Designing an antibody Fv against a DUF2283 domain-containing protein from Micrococcales

Target sequence: MSVPHVAIDTEADAAYVYLVPEIEDDEAAQSLVVEVPGGEITIDLDEEGRVLGFEIVGAAALLRPETLEDAEDVTD

Starting Fv, numbered sequentially along each chain: VH: QVQLQESGPGLVEPSGTLSLTCAVSGGSLNVLNYLTWVRQTPGTGLEWIGEIDYRGVTNYNPSLKSRVTISVDKSKNQFSLKLSSVIAADTAAYYCARGVSSRIPTSYWGQGTLVTVSS VL: DIQMTQSPSSLSASVGDRVSITCRASQNINNYLNWYQQKPGKAPKLLINAATNLQSGVPSRVSGSGSGTDFTLTISSLQSEDFATYYCQQFRNYPHTFGQGTKVEIK

Backbone model:
């Protein structure tokens, strides 16, 4: 898949912004949680401190509508 | 509909290894996932065993962590539990569960399978 | 480990009664608390996510409240299908511990 790529689960109100095509096992060496008024953003970093992607909890509040509309819907 | 189905031997001898597989249907394990094992006895109630998430990061209950391995096979849409060196106290109903967010880590549950540890 | 203590351990009630079940965390868990219903021989079913969020398909007579350390599940008018055991679970810190359960029985 091309990156950046956004996937959303509308029932969970959560999204993931991929900056790599796939996050492999043990590739995320550090994850940092940032609380914001509308939810939380988790920053996944590799061993070199480079960003792999973001988990966004509170996606409807934190992402602009056009971003949500273009996201791949992965709701179960 | 997402469905989870546990499978594995219902009887395990003491000191052996309990090995269970959870098959997921109606949803993919190639997406963002939080995959959990939980067990239950009348005496101890519900006990969280551990979790493996979309990063491949595992978190195990400290009470069990030296004996527990949770793993994922994305190509088979399955995840598994291994519990080594079992004792009678490990007799329980075992459940698998799946969520797609750190805020809803256990949205869908399997029906459970009873595992008995007995000689 | 964060200990989760439910009250009461059991209760007897009639159809139409209002019932409340409390759950107390040994330390602050913000709103990182789920409520589950379990009927005999079946898996737990998620009712309430994050203390207050009613899950799809759960009747509106079920509600959750609280934050921090004290949480309440309320069933405003008990129905026959509500006789079950109810569990709380925190998911702020690993391990994600459960309360011991509250059995709701028909009087």
């Amino acid at each position: 898949m091309s990156v950046p790529h956004v996937a959303i689960d509308t029932e969970a109100d959560a999204a993931y912004v991929y900056l790599v095509p796939e996050i492999e096992d043990d590739e995320a060496a550090q994850s940092l949680v940032v609380e914001v008024p509308g939810g939380e953003i988790t920053i996944d970093l590799d061993e070199e401190g480079r960003v792999l992607g973001f988990e966004i909890v509170g996606a409807a509040a934190l992402l602009r509508p056009e971003t949500l509309e273009d996201a791949e819907d992965v709701t179960d | 509909q997402v469905q989870l189905q546990e499978s594995g031997p219902g009887l395990v001898e003491p000191s052996g290894t309990l090995s269970l597989t959870c098959a997921v249907s109606g949803g993919s394990l190639n997406v963002l996932n939080y995959l959990t094992w939980v067990r239950q006895t009348p005496g101890t109630g519900l006990e969280w065993i551990g979790e493996i998430d979309y990063r491949g990061v595992t978190n195990y209950n400290p009470s069990l962590k030296s004996r527990v391995t949770i793993s994922v096979d994305k190509s088979k849409n399955q995840f598994s539990l291994k519990l080594s060196s079992v004792i009678a106290a490990d007799t329980a109903a075992y459940y698998c569960a799946r969520g797609v967010s750190s805020r809803i880590p256990t949205s869908y549950w399997g029906q459970g399978t009873l595992v008995t540890v007995s000689s | 480990d964060i200990q989760m203590t439910q009250s009461p351990s059991s209760l007897s009630a009639s159809v139409g009664d209002r019932v409340s079940i409390t759950c107390r965390a040994s330390q602050n868990i913000n709103n990182y608390l789920n409520w589950y219903q379990q009927k005999p021989g079946k898996a737990p079913k998620l009712l309430i996510n994050a203390a207050t969020n009613l899950q799809s398909g759960v009747p509106s007579r079920v509600s959750g409240s609280g934050s921090g350390t004290d949480f309440t599940l309320t069933i405003s008018s008990l129905q026959s299908e509500d006789f079950a055991t109810y569990y709380c679970q925190q998911f702020r810190n690993y391990p994600h511990t459960f309360g011991q359960g509250t059995k709701v029985e028909i009087k």

Every structure and effect described here is computed, coming from a model's assessment of the interface and not from measurement.

What happens when VH Y54S+R103I shrinks an aromatic side chain in CDR-H2 and removes a positive charge from CDR-H3? The mutant is less likely to bind, by the model. Neither it nor the starting design settles into a reliable position on the target, so contacts cannot explain the drop, and the two mutations cannot be judged separately. The starting design remains the parent, the best design so far and the one on which the next mutant is built.

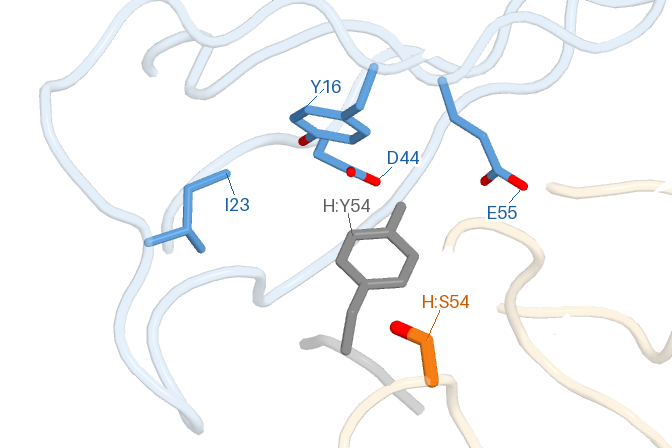
VH Y54S near target Tyr16, Ile23, Asp44 and Glu55, with the old side chain gray, the new one orange and the target's residues blue. In every panel, a dashed line is a polar contact in that particular model; the text counts only contacts that most of the models share.

How does a positive charge fare at that CDR-H2 position, with VH Y54K alone? Computed binding goes down. Lysine might seem a natural partner for an acidic target, but the model still cannot place the Fv with confidence. Both mutants lacking VH Tyr54 do worse, which hints that its ring is useful, and the tyrosine stays.

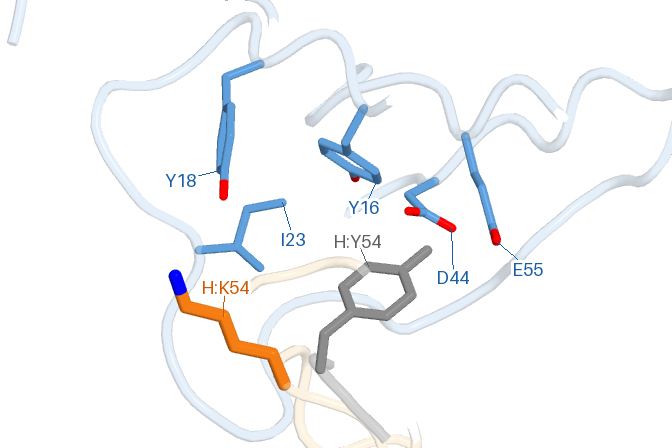
VH Y54K with target Tyr16, Tyr18, Ile23, Asp44 and Glu55.

What about VH S28L, which trades a small polar residue in CDR-H1 for a larger hydrophobic one? This mutant is far more likely to bind, by the model. Where the parent has no dependable placement, VH Leu28 now grazes target Asp76. So faint a contact hardly explains the gain, and the leucine may instead help shape its own loop. S28L is carried forward.

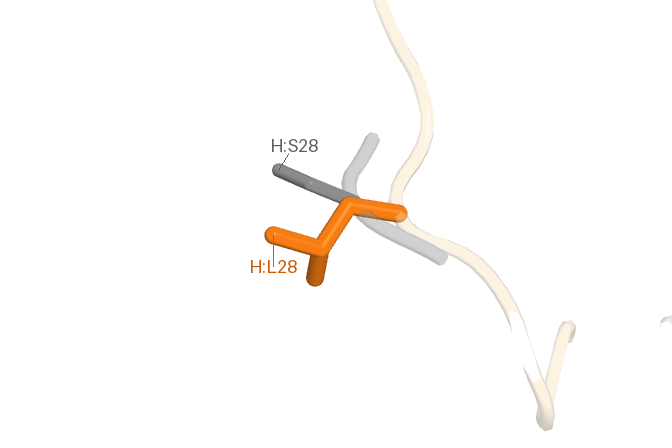
VH S28L, with no target residue close enough to be drawn.

Does it matter if CDR-H2 gives up a negative charge through VH D53A? Computed binding rises sharply. Neither the aspartate nor the alanine makes a lasting contact with the target. Nearby, however, VH Val57 gains a backbone-to-backbone hydrogen bond with target Ala28 and settles against target Ala29, while VH Leu32 loses touch with target Glu55. Removing the carboxylate may ease repulsion from the acidic target, or let the loop sit differently. D53A joins the parent.

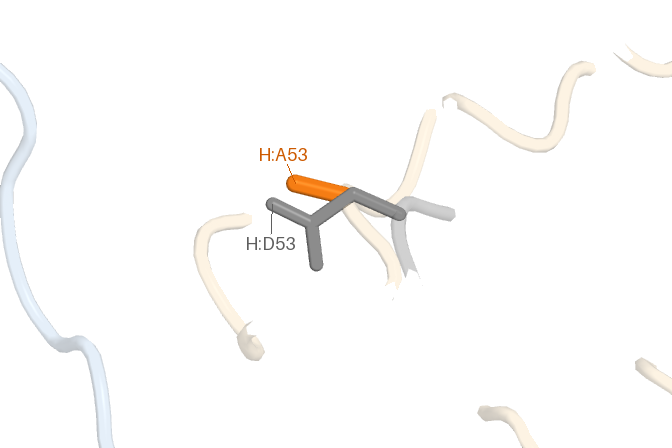
VH D53A, with no target residue near enough to appear.

What follows when VL Y32F takes the hydroxyl off a CDR-L1 tyrosine? Computed binding is about the same. VL Tyr32 lies against target Glu40 and hydrogen bonds to it. Phenylalanine cannot make that bond, but its ring rests on both target Glu35 and Glu40. Either the hydroxyl adds little or the wider ring contact makes up for it. The parent keeps its tyrosine.

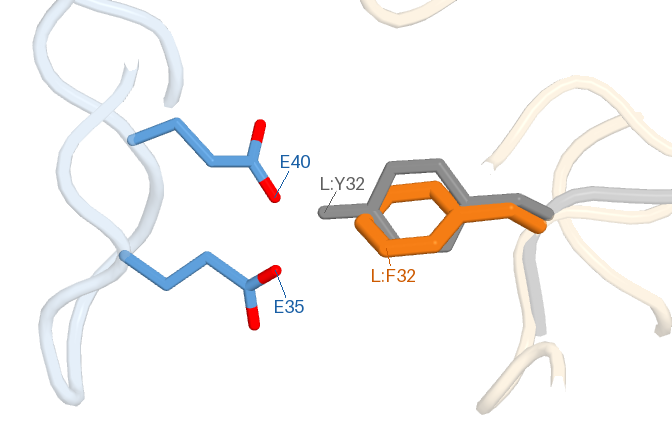
VL Y32F with target Glu35 and Glu40.

How does VH L32N, a polar side chain of similar size in CDR-H1, compare with the parent? It is much less likely to bind, by the model. VH Leu32 nestles against Asp9, Ala14, Ala15 and Tyr16 on the target's strands. Asparagine only brushes these and several others, including target Ala7, Ile8 and Val74. The alanines and the tyrosine ring offer a largely nonpolar surface, where an amide probably gives up water and gets little back. The leucine stays.

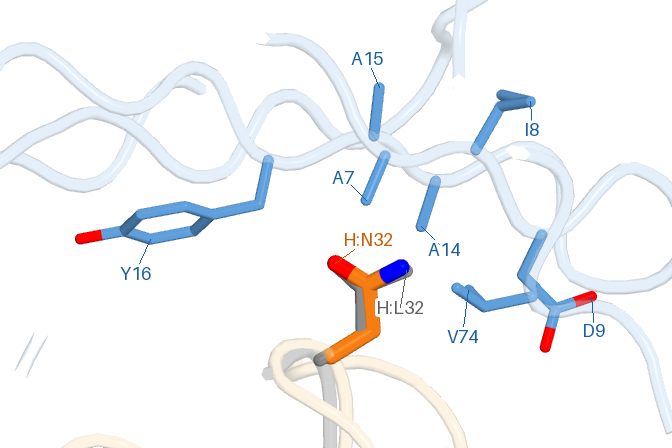
VH L32N among target Ala7, Ile8, Asp9, Ala14, Ala15, Tyr16 and Val74.

What does an extra carbon in CDR-H2 do, with VH V57L? Computed binding hardly moves. VH Val57 lies along target Ala28, Ala29 and Gln30, with its backbone bonded to that of Ala28. Leucine keeps the packing and extends it to target Ser31, but loses the hydrogen bond. VH Arg55 also loses its backbone bond to target Ala28, and VH Lys74 no longer rests on target Asp25. The added packing may offset these losses, and the parent is unchanged.

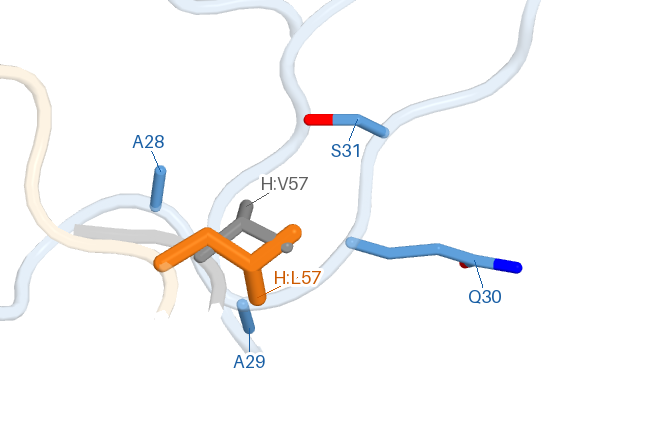
VH V57L alongside target Ala28, Ala29, Gln30 and Ser31.

And if another polar CDR-H1 residue becomes leucine, through VH N30L? Computed binding falls steeply. VH Asn30 sits against target Val74, whereas leucine only skims target Val74 and Asp76. VH Val2 comes away from target Asp76, and VH Leu32 exchanges target Asp9 for Glu55. These shifts suggest that the bulkier, nonpolar residue disturbs how the loop is seated. What helps at VH position 28 does not transfer to position 30, and the asparagine is retained.

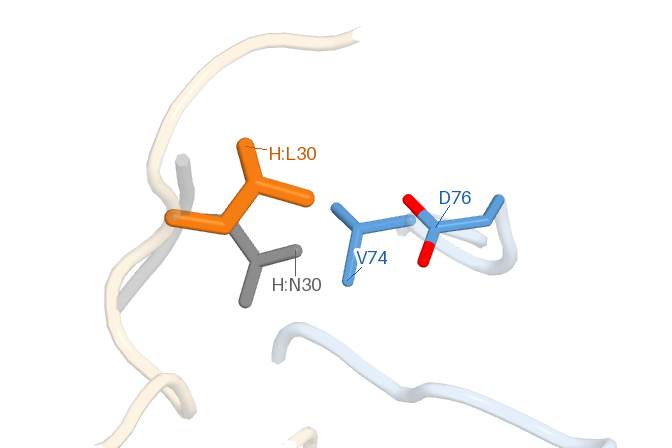
VH N30L with target Val74 and Asp76.

What comes of adding a positive charge to CDR-H3 with VH S102K? The mutant is about as likely to bind as the parent, by the model. VH Ser102 hydrogen bonds to target Glu55 through both its backbone and its hydroxyl. Lysine keeps only the backbone bond and forms no salt bridge, while VH Leu32 regains contact with target Glu55. The hydroxyl therefore looks dispensable, and a charge without a partner seems to add little. The mutation is not adopted.

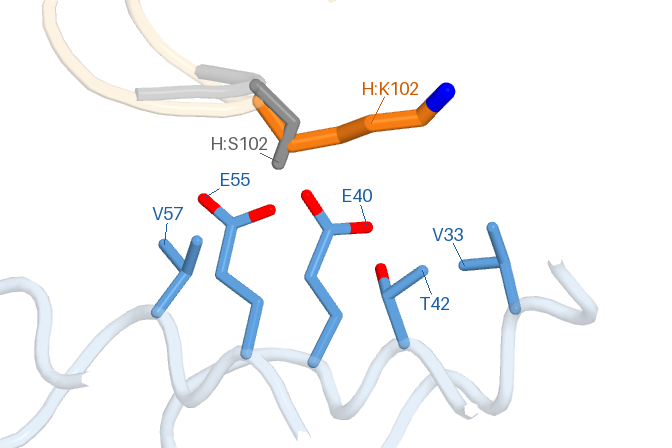
VH S102K near target Val33, Glu40, Thr42, Glu55 and Val57.

How does the shorter hydrophobic side chain of VH L32V do? Computed binding goes down. Valine still meets target Asp9, Ala14 and Ala15, but not Tyr16. CDR-H1 gains hydrogen bonds, from the VH Leu28 backbone to target Asp76 and from VH Asn30 to target Asp9 and the backbone of target Val74. Meanwhile VH Val2 leaves target Asp76, and VH Arg55 and Val57 lose their backbone bonds to target Ala28. The drop is milder than with asparagine, suggesting that this site wants both nonpolar character and leucine's reach. The parent keeps VH Leu32.

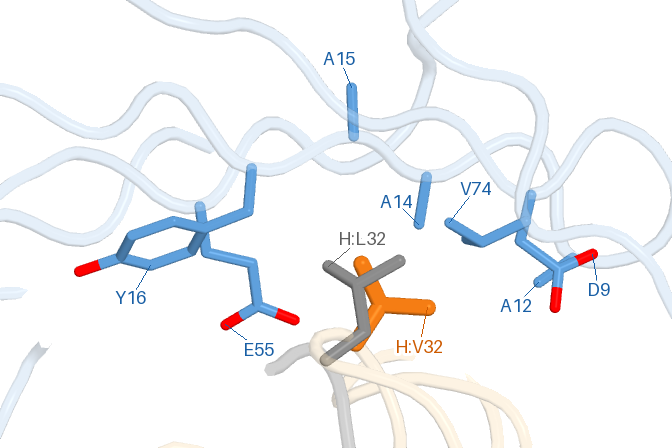
VH L32V with target Asp9, Ala12, Ala14, Ala15, Tyr16, Glu55 and Val74.

What if the arginine in this stretch of CDR-H3 moves back one place, with methionine behind it, as in VH S102R+R103M? The mutant is more likely to bind, by the model. VH Arg102 keeps serine's backbone bond to target Glu55 and, though the hydroxyl bond is gone, adds a salt bridge to target Glu40 and lies against target Val33 and Glu40. VH Met103 rests on target Val57, as the arginine did before it. Elsewhere, VL Asn30 gains a hydrogen bond to target Glu35, VL Tyr32 leans on the same residue, and VH Leu32 touches target Glu55.

A plausible reading is that arginine's long, flat-ended side chain finds a partner that lysine missed, while methionine suits a nonpolar neighbor. Neither mutation is tested alone, so the credit belongs to the pair, and both enter the parent.

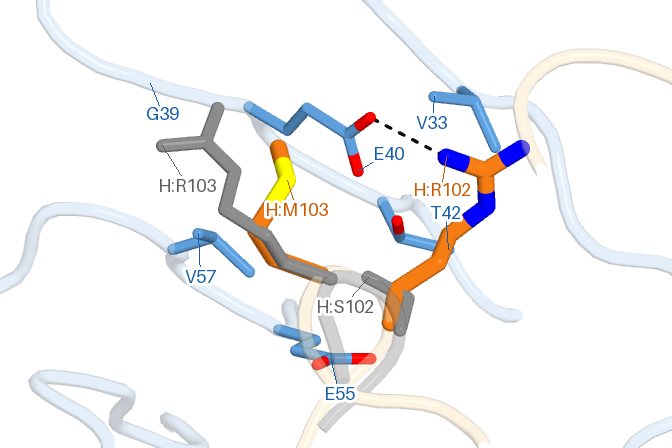
VH S102R+R103M with target Val33, Gly39, Glu40, Thr42, Glu55 and Val57.

Does VH V100L, a slightly larger side chain in CDR-H3, make a difference? Computed binding stays roughly level. Valine and leucine both sit against Ala12 in a target loop. VH Met103 picks up a contact with target Glu40, and VH Tyr108 loses its hydrogen bond to target Asp76. The extra bulk finds no new partner of its own, which may be why it brings nothing, and the valine remains.

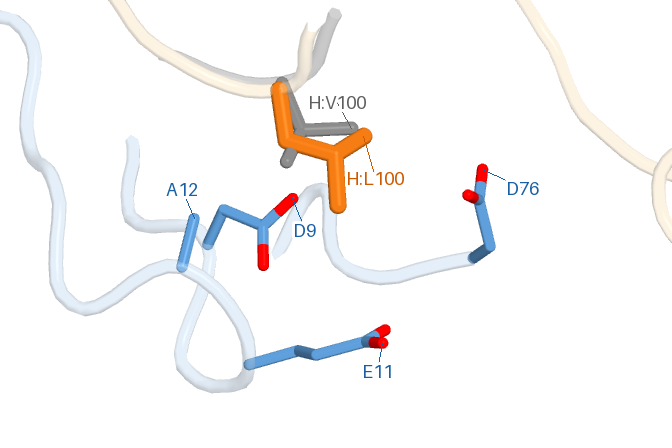
VH V100L near target Asp9, Glu11, Ala12 and Asp76.

How do two conservative CDR-H1 swaps, VH V31L+L32I, fare together? By the model, this mutant is far less likely to bind. VH Leu31 meets target Tyr16 and Tyr18 just as valine does. VH Ile32, however, holds on to only target Ala14, losing Asp9, Ala15, Tyr16 and Glu55. Also gone are the contacts of VH Val2 with target Asp76 and VH Asn30 with target Val74, and the backbone bond from VH Arg55 to target Ala28. Isoleucine, like valine, branches close to the backbone and may fit poorly here, although V31L could share the blame. Neither mutation is kept.

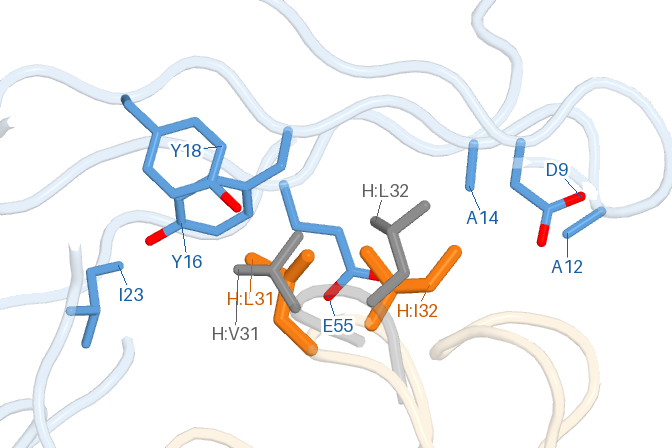
VH V31L+L32I with target Asp9, Ala12, Ala14, Tyr16, Tyr18, Ile23 and Glu55.

What happens when VL R92K exchanges one positive residue for another in CDR-L3? Computed binding is essentially unchanged. Lysine forms a salt bridge with target Glu35, as arginine does, so either seems able to supply the charge here. The parent stays as it is.

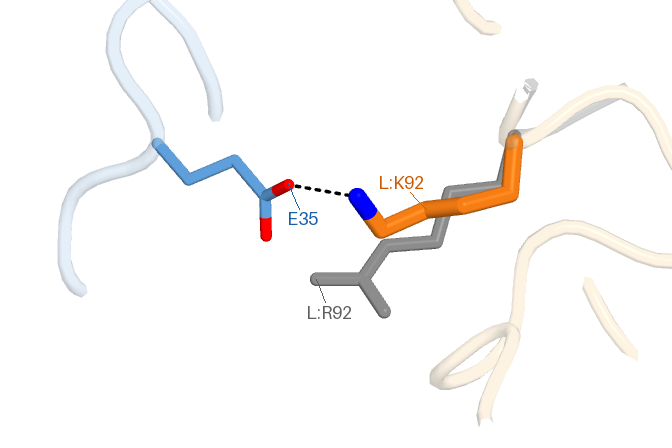
VL R92K with target Glu35.

And what of VH I104L, which moves the branch of a CDR-H3 side chain? The mutant is no more or less likely to bind, by the model. VH Ile104 touches target Ala12, while leucine has no persistent contact with the target. That contact apparently contributes little, perhaps because VH Val100 also covers the alanine. The isoleucine is kept.

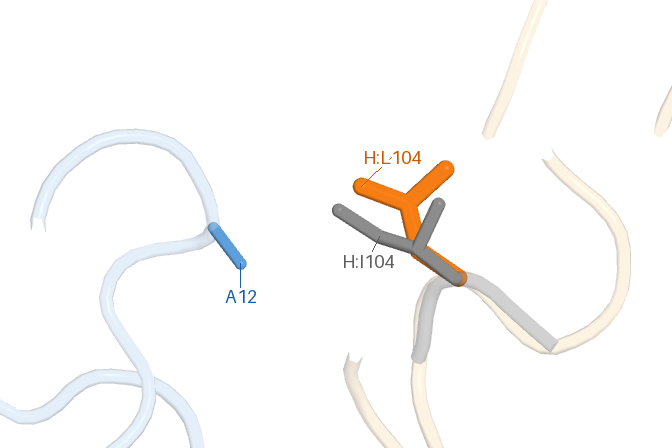
VH I104L with target Ala12.

The best design overall carries VH S28L+D53A+S102R+R103M, with VL unchanged. Its modelled interface is confident, and it is predicted to be far more likely to bind than the starting Fv.

Final Fv: VH: QVQLQESGPGLVEPSGTLSLTCAVSGGLLNVLNYLTWVRQTPGTGLEWIGEIAYRGVTNYNPSLKSRVTISVDKSKNQFSLKLSSVIAADTAAYYCARGVSRMIPTSYWGQGTLVTVSS VL: DIQMTQSPSSLSASVGDRVSITCRASQNINNYLNWYQQKPGKAPKLLINAATNLQSGVPSRVSGSGSGTDFTLTISSLQSEDFATYYCQQFRNYPHTFGQGTKVEIK

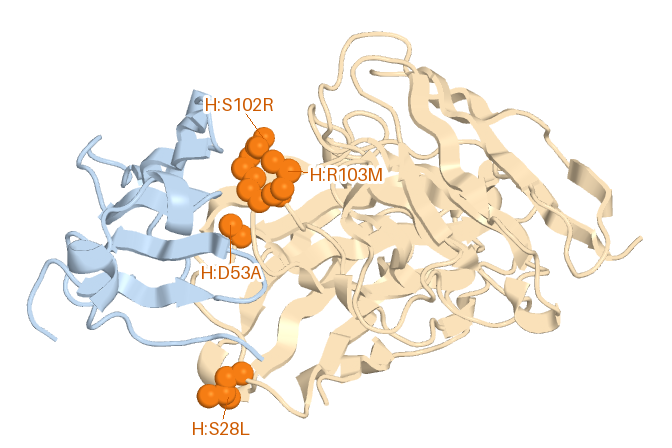
The whole final complex, with the target pale blue, the binder pale orange and the side chains that differ from the start as orange spheres.

For this target, the predictions favor a closely fitted CDR-H1. VH position 32 prefers leucine, lying on target Asp9, Ala14, Ala15 and Tyr16. Beside it, VH Val31 meets target Tyr16 and Tyr18, and VH Asn30 meets target Val74. Polar or beta-branched replacements at VH position 32 are best avoided, as is leucine at VH position 30.

Around that patch, the favored design pairs positive side chains with the target's acids: VH Arg55 with Asp44 and Glu55, VH Lys74 with Asp25, VH Arg98 with Asp76, VH Arg102 with Glu40, and arginine or lysine at VL position 92 with Glu35. The first three pairings are modelled but never tested by mutating those residues. Placement seems to matter more than charge alone, since lysine brings no computed gain at VH position 54 or 102, whereas VH Arg102 together with Met103, which rests on target Val57, does. VH positions 57, 100 and 104 tolerate leucine, and VL position 32 accepts either aromatic ring tried.

The largest predicted gains come from residues that make little or no contact with the target. The model favors leucine at VH position 28, and alanine in place of the negatively charged aspartate at VH position 53.